# Fitting a minibinder to dCTP deaminase

A lone tryptophan, set in a helix, stands out at this site on dCTP deaminase from Planctomycetota. Elsewhere the site offers strands and loops that mix nonpolar side chains with polar groups.

Target sequence: MSVLSKKPLWDRIHRADDPLAISPLLDPSQVQAASIDVRIGHQFIILQRAAVSHIDPSEASLLSKSLYRTQQKVRVQTKQPFVIHPRQLVLAATLEYISMPRDLAAMVEGRSSWGRLGLIIATACSVAPGFKGCITLELVNDGEVPIVLRPGMRIAQLVFFDADKEADYRDATAKASGGNKYDCPTGPEFSKIHGDQETAFWS

Starting minibinder, 81 residues: SDFRVEYIEVDDYVSAYIQRIKGDVFNATFYDEKSDAIGLIRVNVKNVPEIDADALTEDELYREIALVVGKEFKRLVAANQ

Co-folded model of the target and the binder:
């Protein structure tokens, strides 16, 4: 299977059955030759290392409590800048709410224009078939100069490809069922590594 | 031809981006008072009896979608709590 180009991308956006939804799509030029540009949203999470000496993913209850103490949520209004400083790790989310059809997957890719300024998009996660929500982005300023981000700027791009139709999603089994939609992330989310299922390896 | 997205404040607690996708089909993305996206609904306005699309101007249609679909969305959110 191959990466979807511009015409297939528009066809998926426009089709009636199980469409690719990216909303808001503020400019048609976001749909590129082999990708769709996505914009940075309004919510940011700053990680404050000074509050803890280390992070231990194997201690699920303590990890959850430690993470609350290490994060600071910042909301930026439409006209306000957010400044990311050298060596700062910041979590953000796409402005766009994304609804993936069950037969597509995507990868998050950085944009070279930001990379040339020293802004690294450290996100390496695939976007699964049937995903609904905003995509969490991990941003690092690897440069020497503070970088201004404003909500709505194009920050990353999504590369789409066909997935086998084995996507298993809870359907709308509950009445008035927005249940699955409300479990989807709507802003940046901190790590859930403590929720990984493990066999008895660590015991 | 015109690529149109409208941002509409439904009330003090909910706002929306409304965007025509094709023909009578729209995406509506709803945000809470903190500007967090809370959901996306794809709607064909011909399937929404509360909206008389033929009687509305383009500006009125976008606002009516935000209001009517937003009211239903808020009802669905409340029912799941």
């Amino acid at each position: 299977m191959s990466v979807l180009s511009k015409k297939p991308l528009w066809d998926r956006i426009h089709r009636a059955d199980d469409p690719l939804a990216i909303s808001p799509l503020l400019d048609p030029s976001q749909v590129q030759a082999a990708s769709i540009d996505v914009r940075i949203g309004h919510q940011f999470i700053i990680l404050q290392r000074a509050a803890v000496s280390h992070i231990d993913p194997s201690e699920a209850s303590l990890l959850s409590k430690s993470l609350y103490r290490t994060q600071q949520k910042v909301r930026v209004q439409t006209k306000q800048p957010f400044v990311i400083h050298p060596r700062q790790l910041v979590l953000a989310a796409t402005l766009e709410y994304i609804s993936m059809p069950r037969d597509l997957a995507a990868m998050v890719e950085g944009r070279s224009s930001w990379g040339r300024l020293g802004l690294i998009i450290a996100t390496a996660c695939s976007v699964a078939p049937g995903f609904k929500g905003c995509i969490t982005l991990e941003l690092v300023n690897d440069g020497e100069v503070p970088i201004v981000l404003r909500p709505g700027m194009r920050i990353a791009q999504l590369v789409f490809f066909d997935a086998d139709k084995e996507a298993d999603y809870r359907d709308a089994t509950a009445k008035a069922s927005g249940g699955n939609k409300y479990d989807c992330p709507t802003g940046p989310e901190f790590s859930k590594i403590h929720g990984d299922q493990e066999t008895a390896f660590w015991s | 031809s015109d690529f149109r997205v409208e941002y509409i404040e439904v009330d003090d607690y909910v706002s929306a981006y409304i965007q025509r996708i094709k023909g009578d089909v729209f995406n509506a993305t709803f945000y809470d008072e903190k500007s967090d996206a809370i959901g996306l609904i794809r709607v064909n306005v011909k399937n929404v009896p509360e909206i008389d699309a033929d009687a509305l101007t383009e500006d009125e249609l976008y606002r009516e979608i935000a209001l009517v679909v937003g009211k239903e969305f808020k009802r669905l959110v409340a029912a799941n709590q």

The binder meets the target with its own strands and loops. Every structure and effect on binding described here is computed, and none is measured. Each mutant is made from the running best and compared with it.

## 1. Thr29Ser + Ser35Glu

Q: Relative to the starting design, is Thr29Ser + Ser35Glu predicted to bind more tightly or more loosely?

A: More tightly, and it becomes the running best. On binder strand 3, Ser29 drops a methyl group but keeps threonine's hydrogen bonds to the backbone and side chain of target Ser23. In a binder loop, Ser35 rested against target His42, whereas Glu35 only grazes His42 and Arg75. A negative charge near arginine may help, but neither substitution is tested alone.

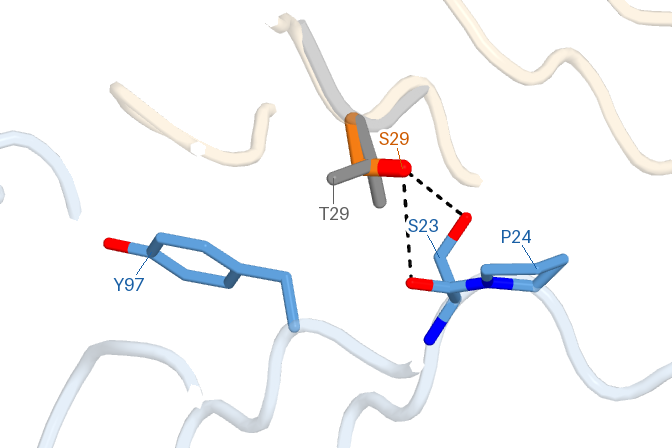
Thr29Ser with the old binder laid onto the new pose: old side chain gray, new one orange, and target Ser23, Pro24 and Tyr97 blue. Throughout, dashed lines are the polar contacts of just the one model drawn; a bond that most other predictions lack is treated as absent in the text.

## 2. Gln19Arg + Gly39Pro

Q: After Gln19Arg + Gly39Pro, does predicted binding go down?

A: Yes, steeply, and the mutant is dropped. Gln19 on strand 2 lay against target Leu25 and hydrogen-bonded to its backbone, while Gly39 on strand 4 brushed target Tyr97. The mutant cannot be placed reliably. Proline may disrupt the strand, or arginine may not fit where glutamine did.

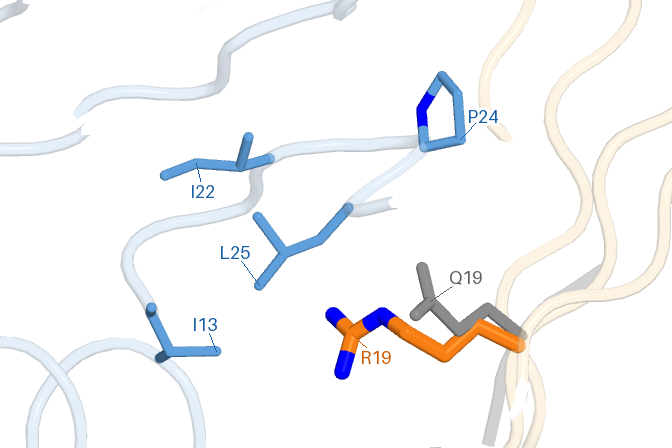
Gln19Arg, with target Ile13, Ile22, Pro24 and Leu25.

## 3. Val5Thr + Arg42Ala

Q: Should I expect Val5Thr + Arg42Ala to leave binding intact, or change it?

A: Expect a large change for the worse, so neither is kept. Arg42 on strand 4 hydrogen-bonded to the backbone of target Ile13, His14 and Arg15 and leaned on Pro19. Alanine makes no lasting contact, and binder Ser29 loses its bond to the target Ser23 backbone. Loop residue 5 trades packing on target Leu26 for a bond to the Leu25 backbone. Losing arginine's reach seems the likelier cause.

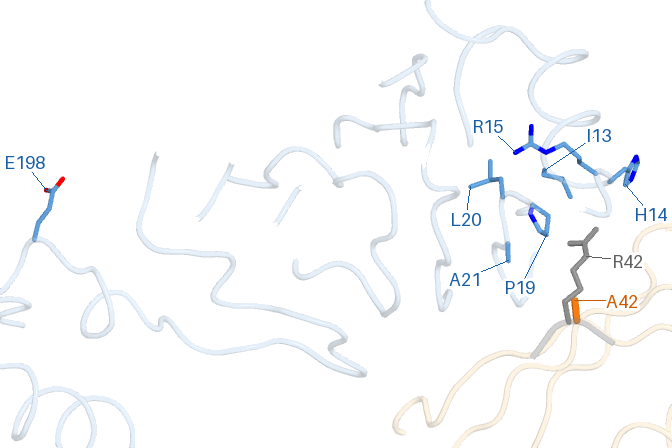
Arg42Ala, with target Ile13, His14, Arg15 and Pro19.

## 4. Phe73Met + Leu76Val

Q: Is Phe73Met + Leu76Val modelled as affinity-enhancing, affinity-reducing or affinity-neutral?

A: Neutral, and the running best stands. Both positions lie in the binder's helix, without steady target contact before or after. Binder Arg42 loses its bond to the target His14 backbone at no evident cost.

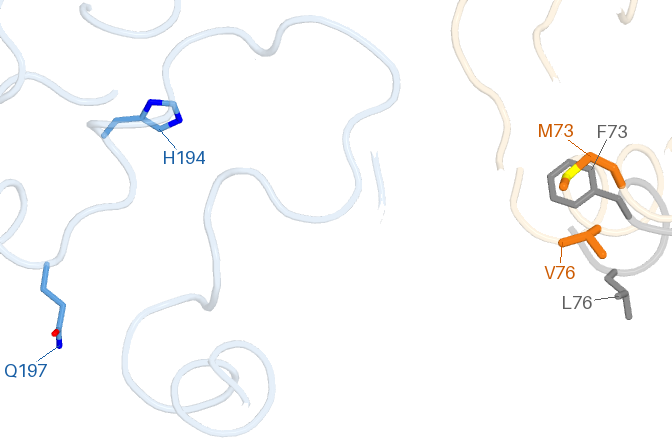
Phe73Met + Leu76Val, with target His194 and Gln197.

## 5. Ile21Val + Val69Ile

Q: Is Ile21Val + Val69Ile predicted to strengthen or weaken binding?

A: Neither, and it is not carried forward. On strand 2, valine still meets target Ile13 and His14, so a slightly smaller branched side chain appears sufficient. Helix position 69 stays out of contact. Binder Ala37 gains contact with target Thr186, while Arg42 loses its bond to the target His14 backbone.

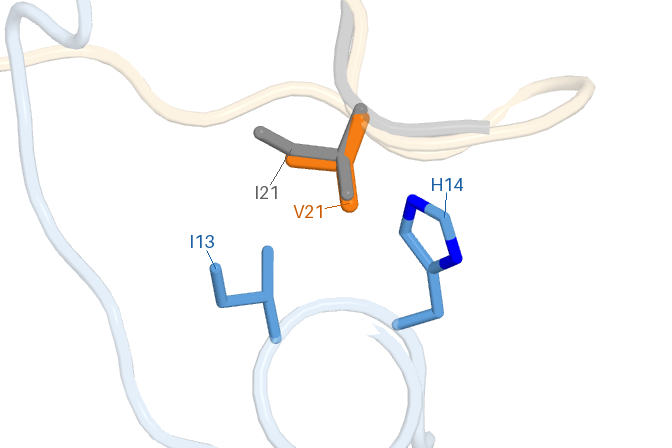
Ile21Val, with target Ile13 and His14.

## 6. Tyr17Phe + Lys22Glu

Q: Before I order Tyr17Phe + Lys22Glu, is it expected to hurt binding?

A: Yes, predicted binding suffers, and the pair is set aside. Both strand 2 positions keep their target partners, Pro24 for residue 17 and His14 for residue 22. The contacts do not explain the loss, which could reflect the missing hydroxyl or the reversed charge.

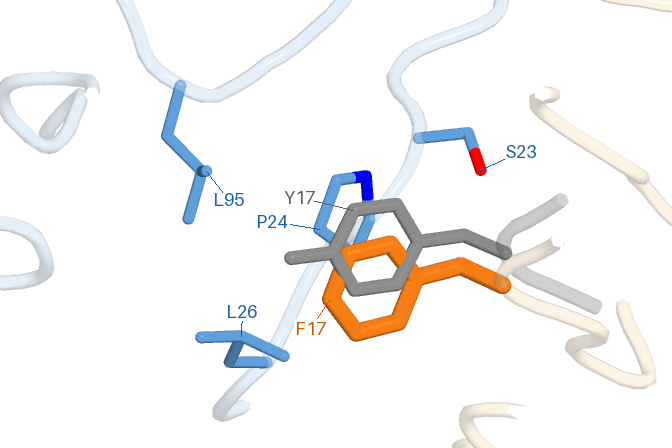
Tyr17Phe, with target Ser23, Pro24, Leu26 and Leu95.

## 7. Asn27Ala + Leu40Met

Q: Relative to the running best, is Asn27Ala + Leu40Met a tighter or looser binder in the model?

A: Far looser, and it is discarded. On strand 3, Asn27 skimmed target Ala21, Ile22 and Ser23; alanine skims only Ser23. On strand 4, Met40 adds target Ser23 to leucine's partners, Ala21 and Tyr97. However, binder Ile21 leaves target Ile13, and binder Ser29 and Arg42 lose their bonds to the backbone of target Ser23 and His14, respectively. The sheet may have shifted.

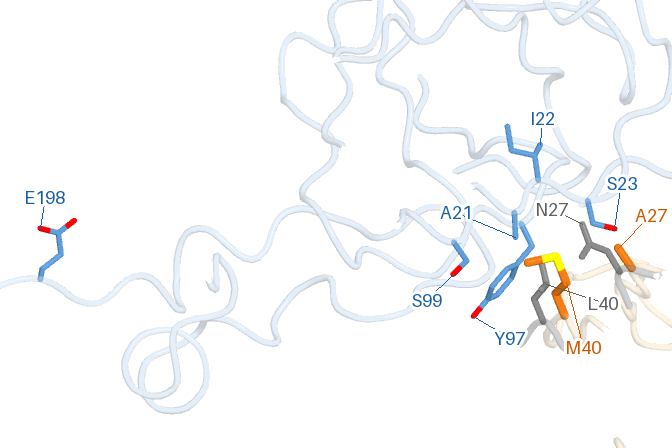
Asn27Ala + Leu40Met, with target Ala21, Ile22, Ser23 and Tyr97.

## 8. Lys22Glu + Ile38Val

Q: After Lys22Glu + Ile38Val, does computed binding fall?

A: No, it stays level, and the running best is unchanged. Glu22 still lies against target His14 and adds a hydrogen bond to it. On strand 4, residue 38 exchanges a faint touch on target Tyr97 for packing against Thr186, whose backbone now bonds to that of binder Ala37. Tolerance of Lys22Glu here points toward Tyr17Phe as the trouble in mutant 6, unless Val38 compensates.

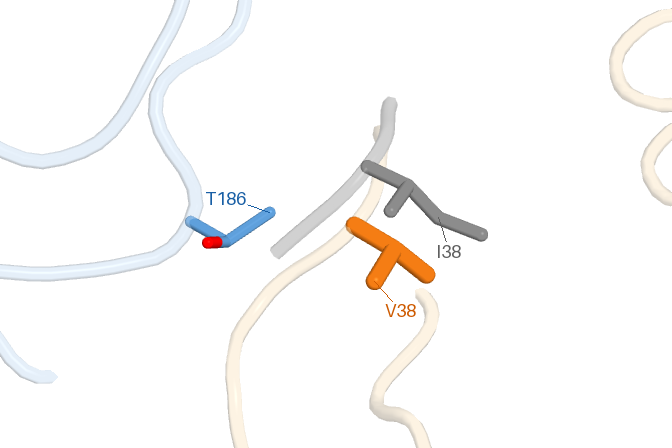
Ile38Val, with target Thr186.

## 9. Asp36Asn

Q: Should I expect Asp36Asn to preserve binding, or change it?

A: Expect a change for the better, making this the running best. The loop residue stays against target Gln43 but gives up its salt bridge with Arg75, and binder Ala37 gains a backbone-to-backbone hydrogen bond with target Thr186. That bond also appeared in mutant 8 without a net gain, so it is probably not the whole explanation. A neutral amide may be easier to bury than a carboxylate.

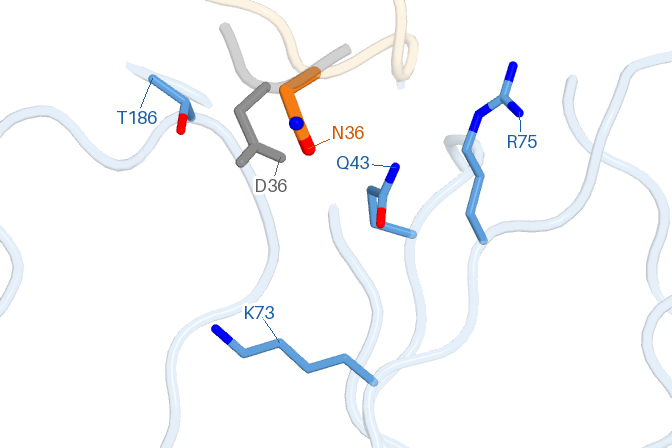
Asp36Asn, with target Gln43, Lys73, Arg75 and Thr186.

## 10. Tyr17Met + Arg42Phe

Q: Is the predicted effect of Tyr17Met + Arg42Phe to enhance affinity, reduce it, or neither?

A: To reduce it greatly, so neither substitution stays. No dependable pose emerges. Binder Tyr17 had covered target Pro24 and Leu26, and Arg42 had bonded to the target backbone from Ile13 to Arg15. A phenyl ring cannot donate those hydrogen bonds, a plausible cause, although losing the ring at 17 may contribute.

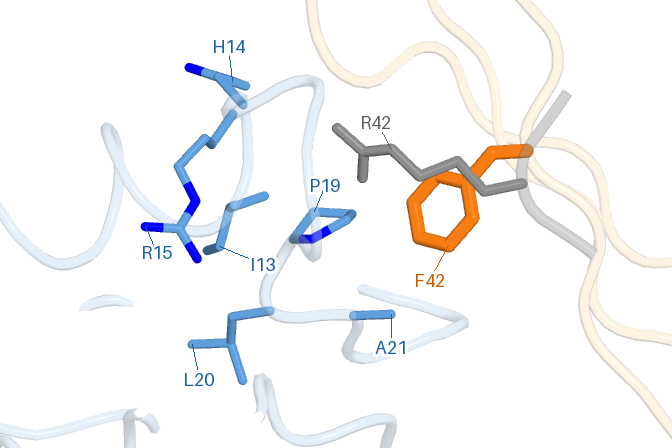
Arg42Phe, with target Ile13, His14, Arg15 and Pro19.

## 11. Lys34Arg + Ala37Leu

Q: Is Lys34Arg + Ala37Leu predicted to strengthen or weaken binding?

A: To weaken it severely, and the mutant is dropped. Both loop residues bonded through their backbones, Lys34 to target Gln43 and Ala37 to target Thr186, with Ala37 also nestled against target Tyr97. Leucine may be too bulky there, but the mutant yields no trustworthy pose to check.

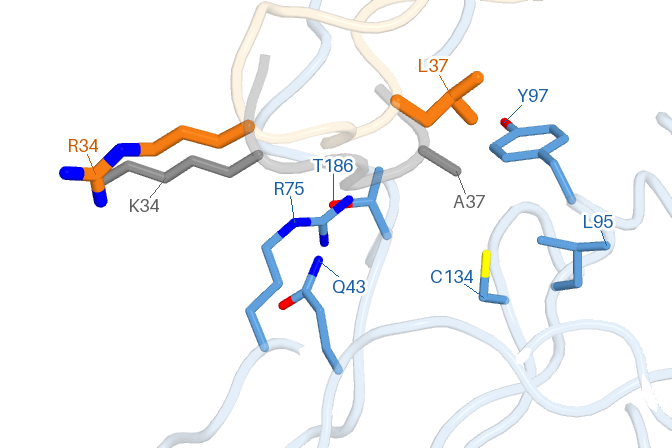
Lys34Arg + Ala37Leu, with target Gln43, Arg75, Tyr97 and Thr186.

## 12. Glu35Gln

Q: Before Glu35Gln goes on the order sheet, does it hurt predicted binding?

A: No, it is essentially neutral, and Glu35 stays. Glutamine remains against target His42 but loses the hydrogen bond to it and the salt bridge with Arg75. The backbone of binder Glu33 picks up a bond to that arginine, perhaps compensating.

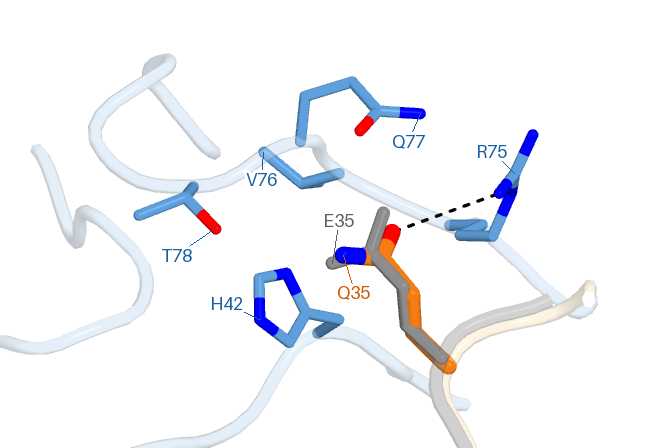
Glu35Gln, with target His42 and Arg75.

## 13. Asn27Leu + Arg42Gln

Q: Compared with the running best, is Asn27Leu + Arg42Gln modelled as tighter or looser?

A: Much looser, and it is not kept. Leu27 sits more fully against target Ala21, Ile22 and Ser23, but Gln42 loses arginine's bonds to the target backbone and merely brushes Ala16 and Pro19. Strand 2 also changes partners, with binder Gln19 moving its packing from target Leu25 to Ser23 and Lys22 leaving target His14. Glutamine is probably too short to replace arginine, though Leu27 may share responsibility.

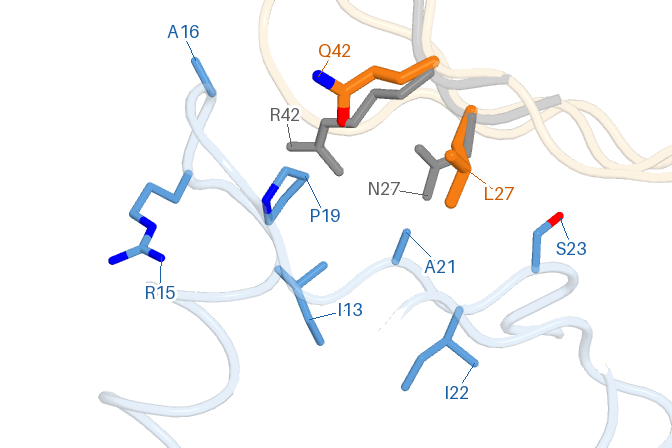
Asn27Leu + Arg42Gln, with target Ala16, Pro19, Ala21, Ile22 and Ser23.

## 14. Val5Ile + Tyr31Met

Q: Should I expect Val5Ile + Tyr31Met to leave binding intact, or alter it?

A: Expect a change for the worse, so the running best stands. Ile5 keeps target Leu26 and also reaches Pro24. On strand 3, Tyr31 had hydrogen-bonded to the backbone of target Ser23 and Leu95, whereas methionine finds no steady partner. Binder Ser29 also loses its bond to the Ser23 backbone. Removing tyrosine probably outweighs the added packing.

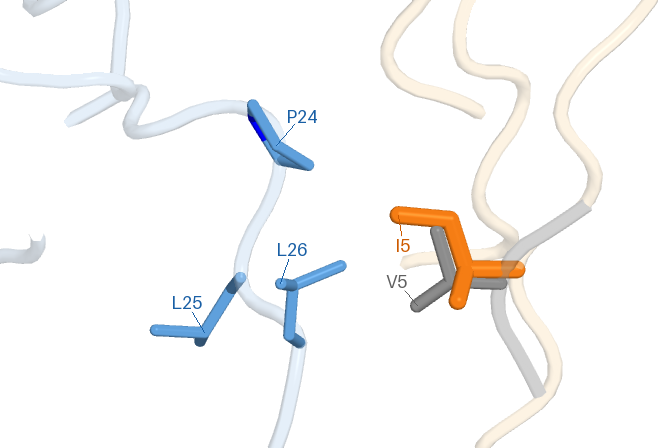
Val5Ile, with target Pro24, Leu25 and Leu26.

## 15. Lys22Gly

Q: In the model, is Lys22Gly affinity-enhancing, affinity-reducing or affinity-neutral?

A: Neutral, and lysine is retained. Glycine gives up the contact with target His14, while the backbone of binder Ile21 gains a hydrogen bond to that histidine. The side chain at 22 appears dispensable.

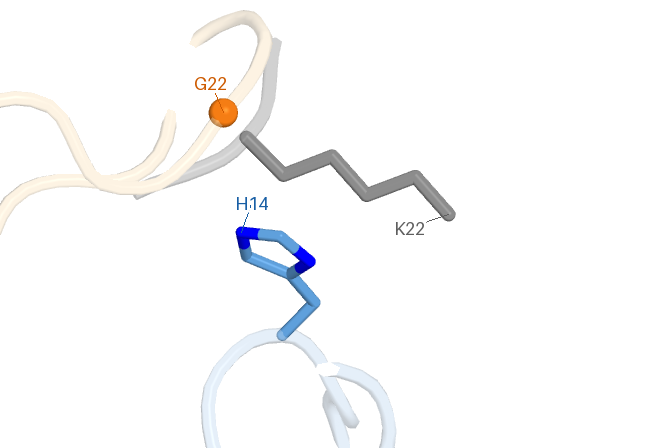
Lys22Gly, with target His14.

## 16. Gln19Tyr + Ile21Phe

Q: Is Gln19Tyr + Ile21Phe predicted to make binding stronger or weaker?

A: Far weaker, and it is discarded. Binder Gln19 had bonded to the target Leu25 backbone, and Ile21 had fitted against target Ile13 and His14. The mutant's placement is uncertain, so crowding by the aromatic rings on strand 2 is only an inference.

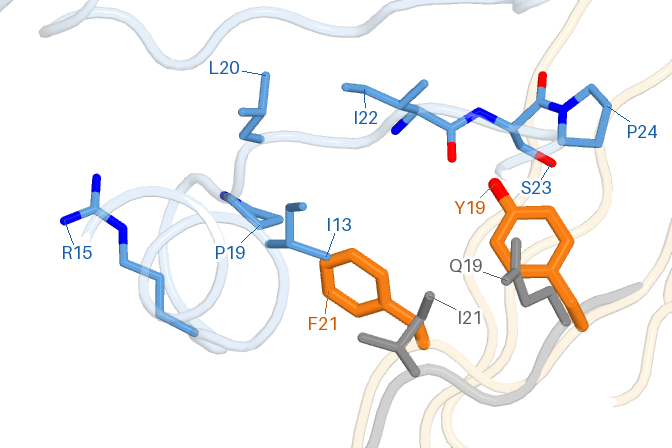
Gln19Tyr + Ile21Phe laid onto the earlier design's pose, with target Ile13, Ile22, Ser23 and Pro24.

## 17. Phe3Trp + Asn27Asp

Q: Before I order Phe3Trp + Asn27Asp, is it expected to hurt binding?

A: No, it helps predicted binding, and both are kept. In its loop, Trp3 retains phenylalanine's contacts with target Trp10, Leu25, Asp27 and Pro28, loses Leu26, and adds a hydrogen bond to the Leu25 backbone. Binder Asp27, like asparagine, only skims target Ala21, Ile22 and Ser23, and Arg42 loses its bond to the target His14 backbone. Tryptophan's ring NH is a plausible source of the gain, but its effect is not isolated.

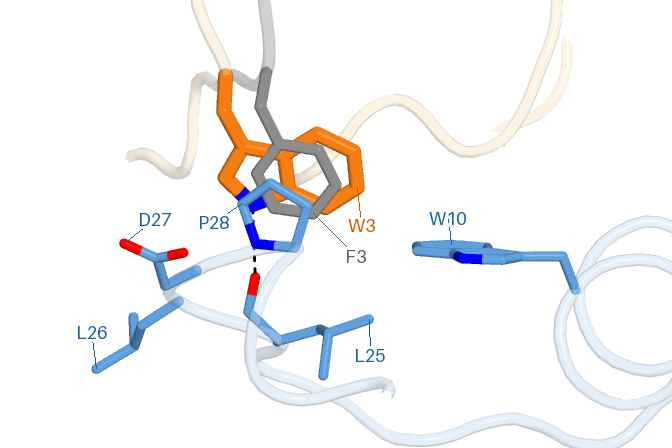
Phe3Trp, with target Trp10, Leu25, Leu26, Asp27 and Pro28.

## The resulting design

Mutant 17 is the overall best. It carries Phe3Trp + Asn27Asp + Thr29Ser + Ser35Glu + Asp36Asn and is predicted to bind far better than the start, with a confidently modelled interface.

Final sequence: SDWRVEYIEVDDYVSAYIQRIKGDVFDASFYDEKENAIGLIRVNVKNVPEIDADALTEDELYREIALVVGKEFKRLVAANQ

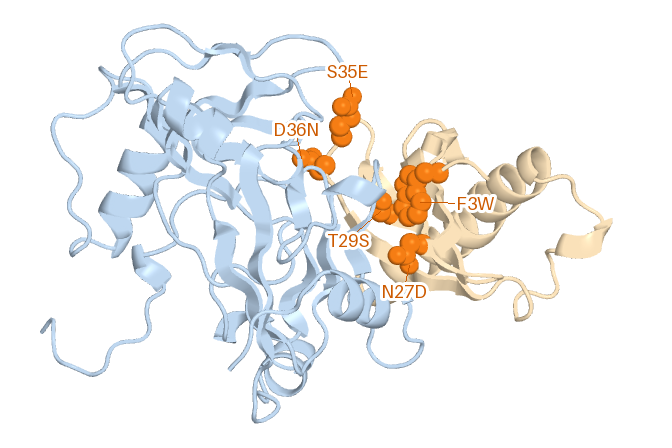
The final complex, with the target pale blue, the binder pale orange and side chains that differ from the start as orange spheres.

## What this target wants

The predictions favor side chains that hydrogen-bond to the target's backbone: binder Arg42 to Ile13 and Arg15, Ser29 to Ser23, Tyr31 to Leu95, and Gln19 and Trp3 to Leu25. Every replacement of Arg42 or Gln19 comes with a large predicted loss, though always alongside another substitution. Every mutant that loses Ser29's bond to the backbone also fares worse.

Around these bonds, they favor closely fitted packing: tyrosine at binder position 17 over target Pro24 and Leu26, isoleucine or valine at 21 against target Ile13 and His14, and alanine at 37 and leucine at 40 against target Tyr97. Neutral asparagine at 36, beside target Gln43, is the only improvement traced to a single substitution. Binder position 22 is permissive, and 35 accepts glutamate or glutamine.

On the evidence of paired substitutions, the predictions disfavor extra bulk at binder positions 19, 21 and 37, proline at 39, nonpolar residues at 27, and removal of the tyrosine at 17 or 31. They do not favor added packing that comes at the expense of the key bonds to the target's backbone.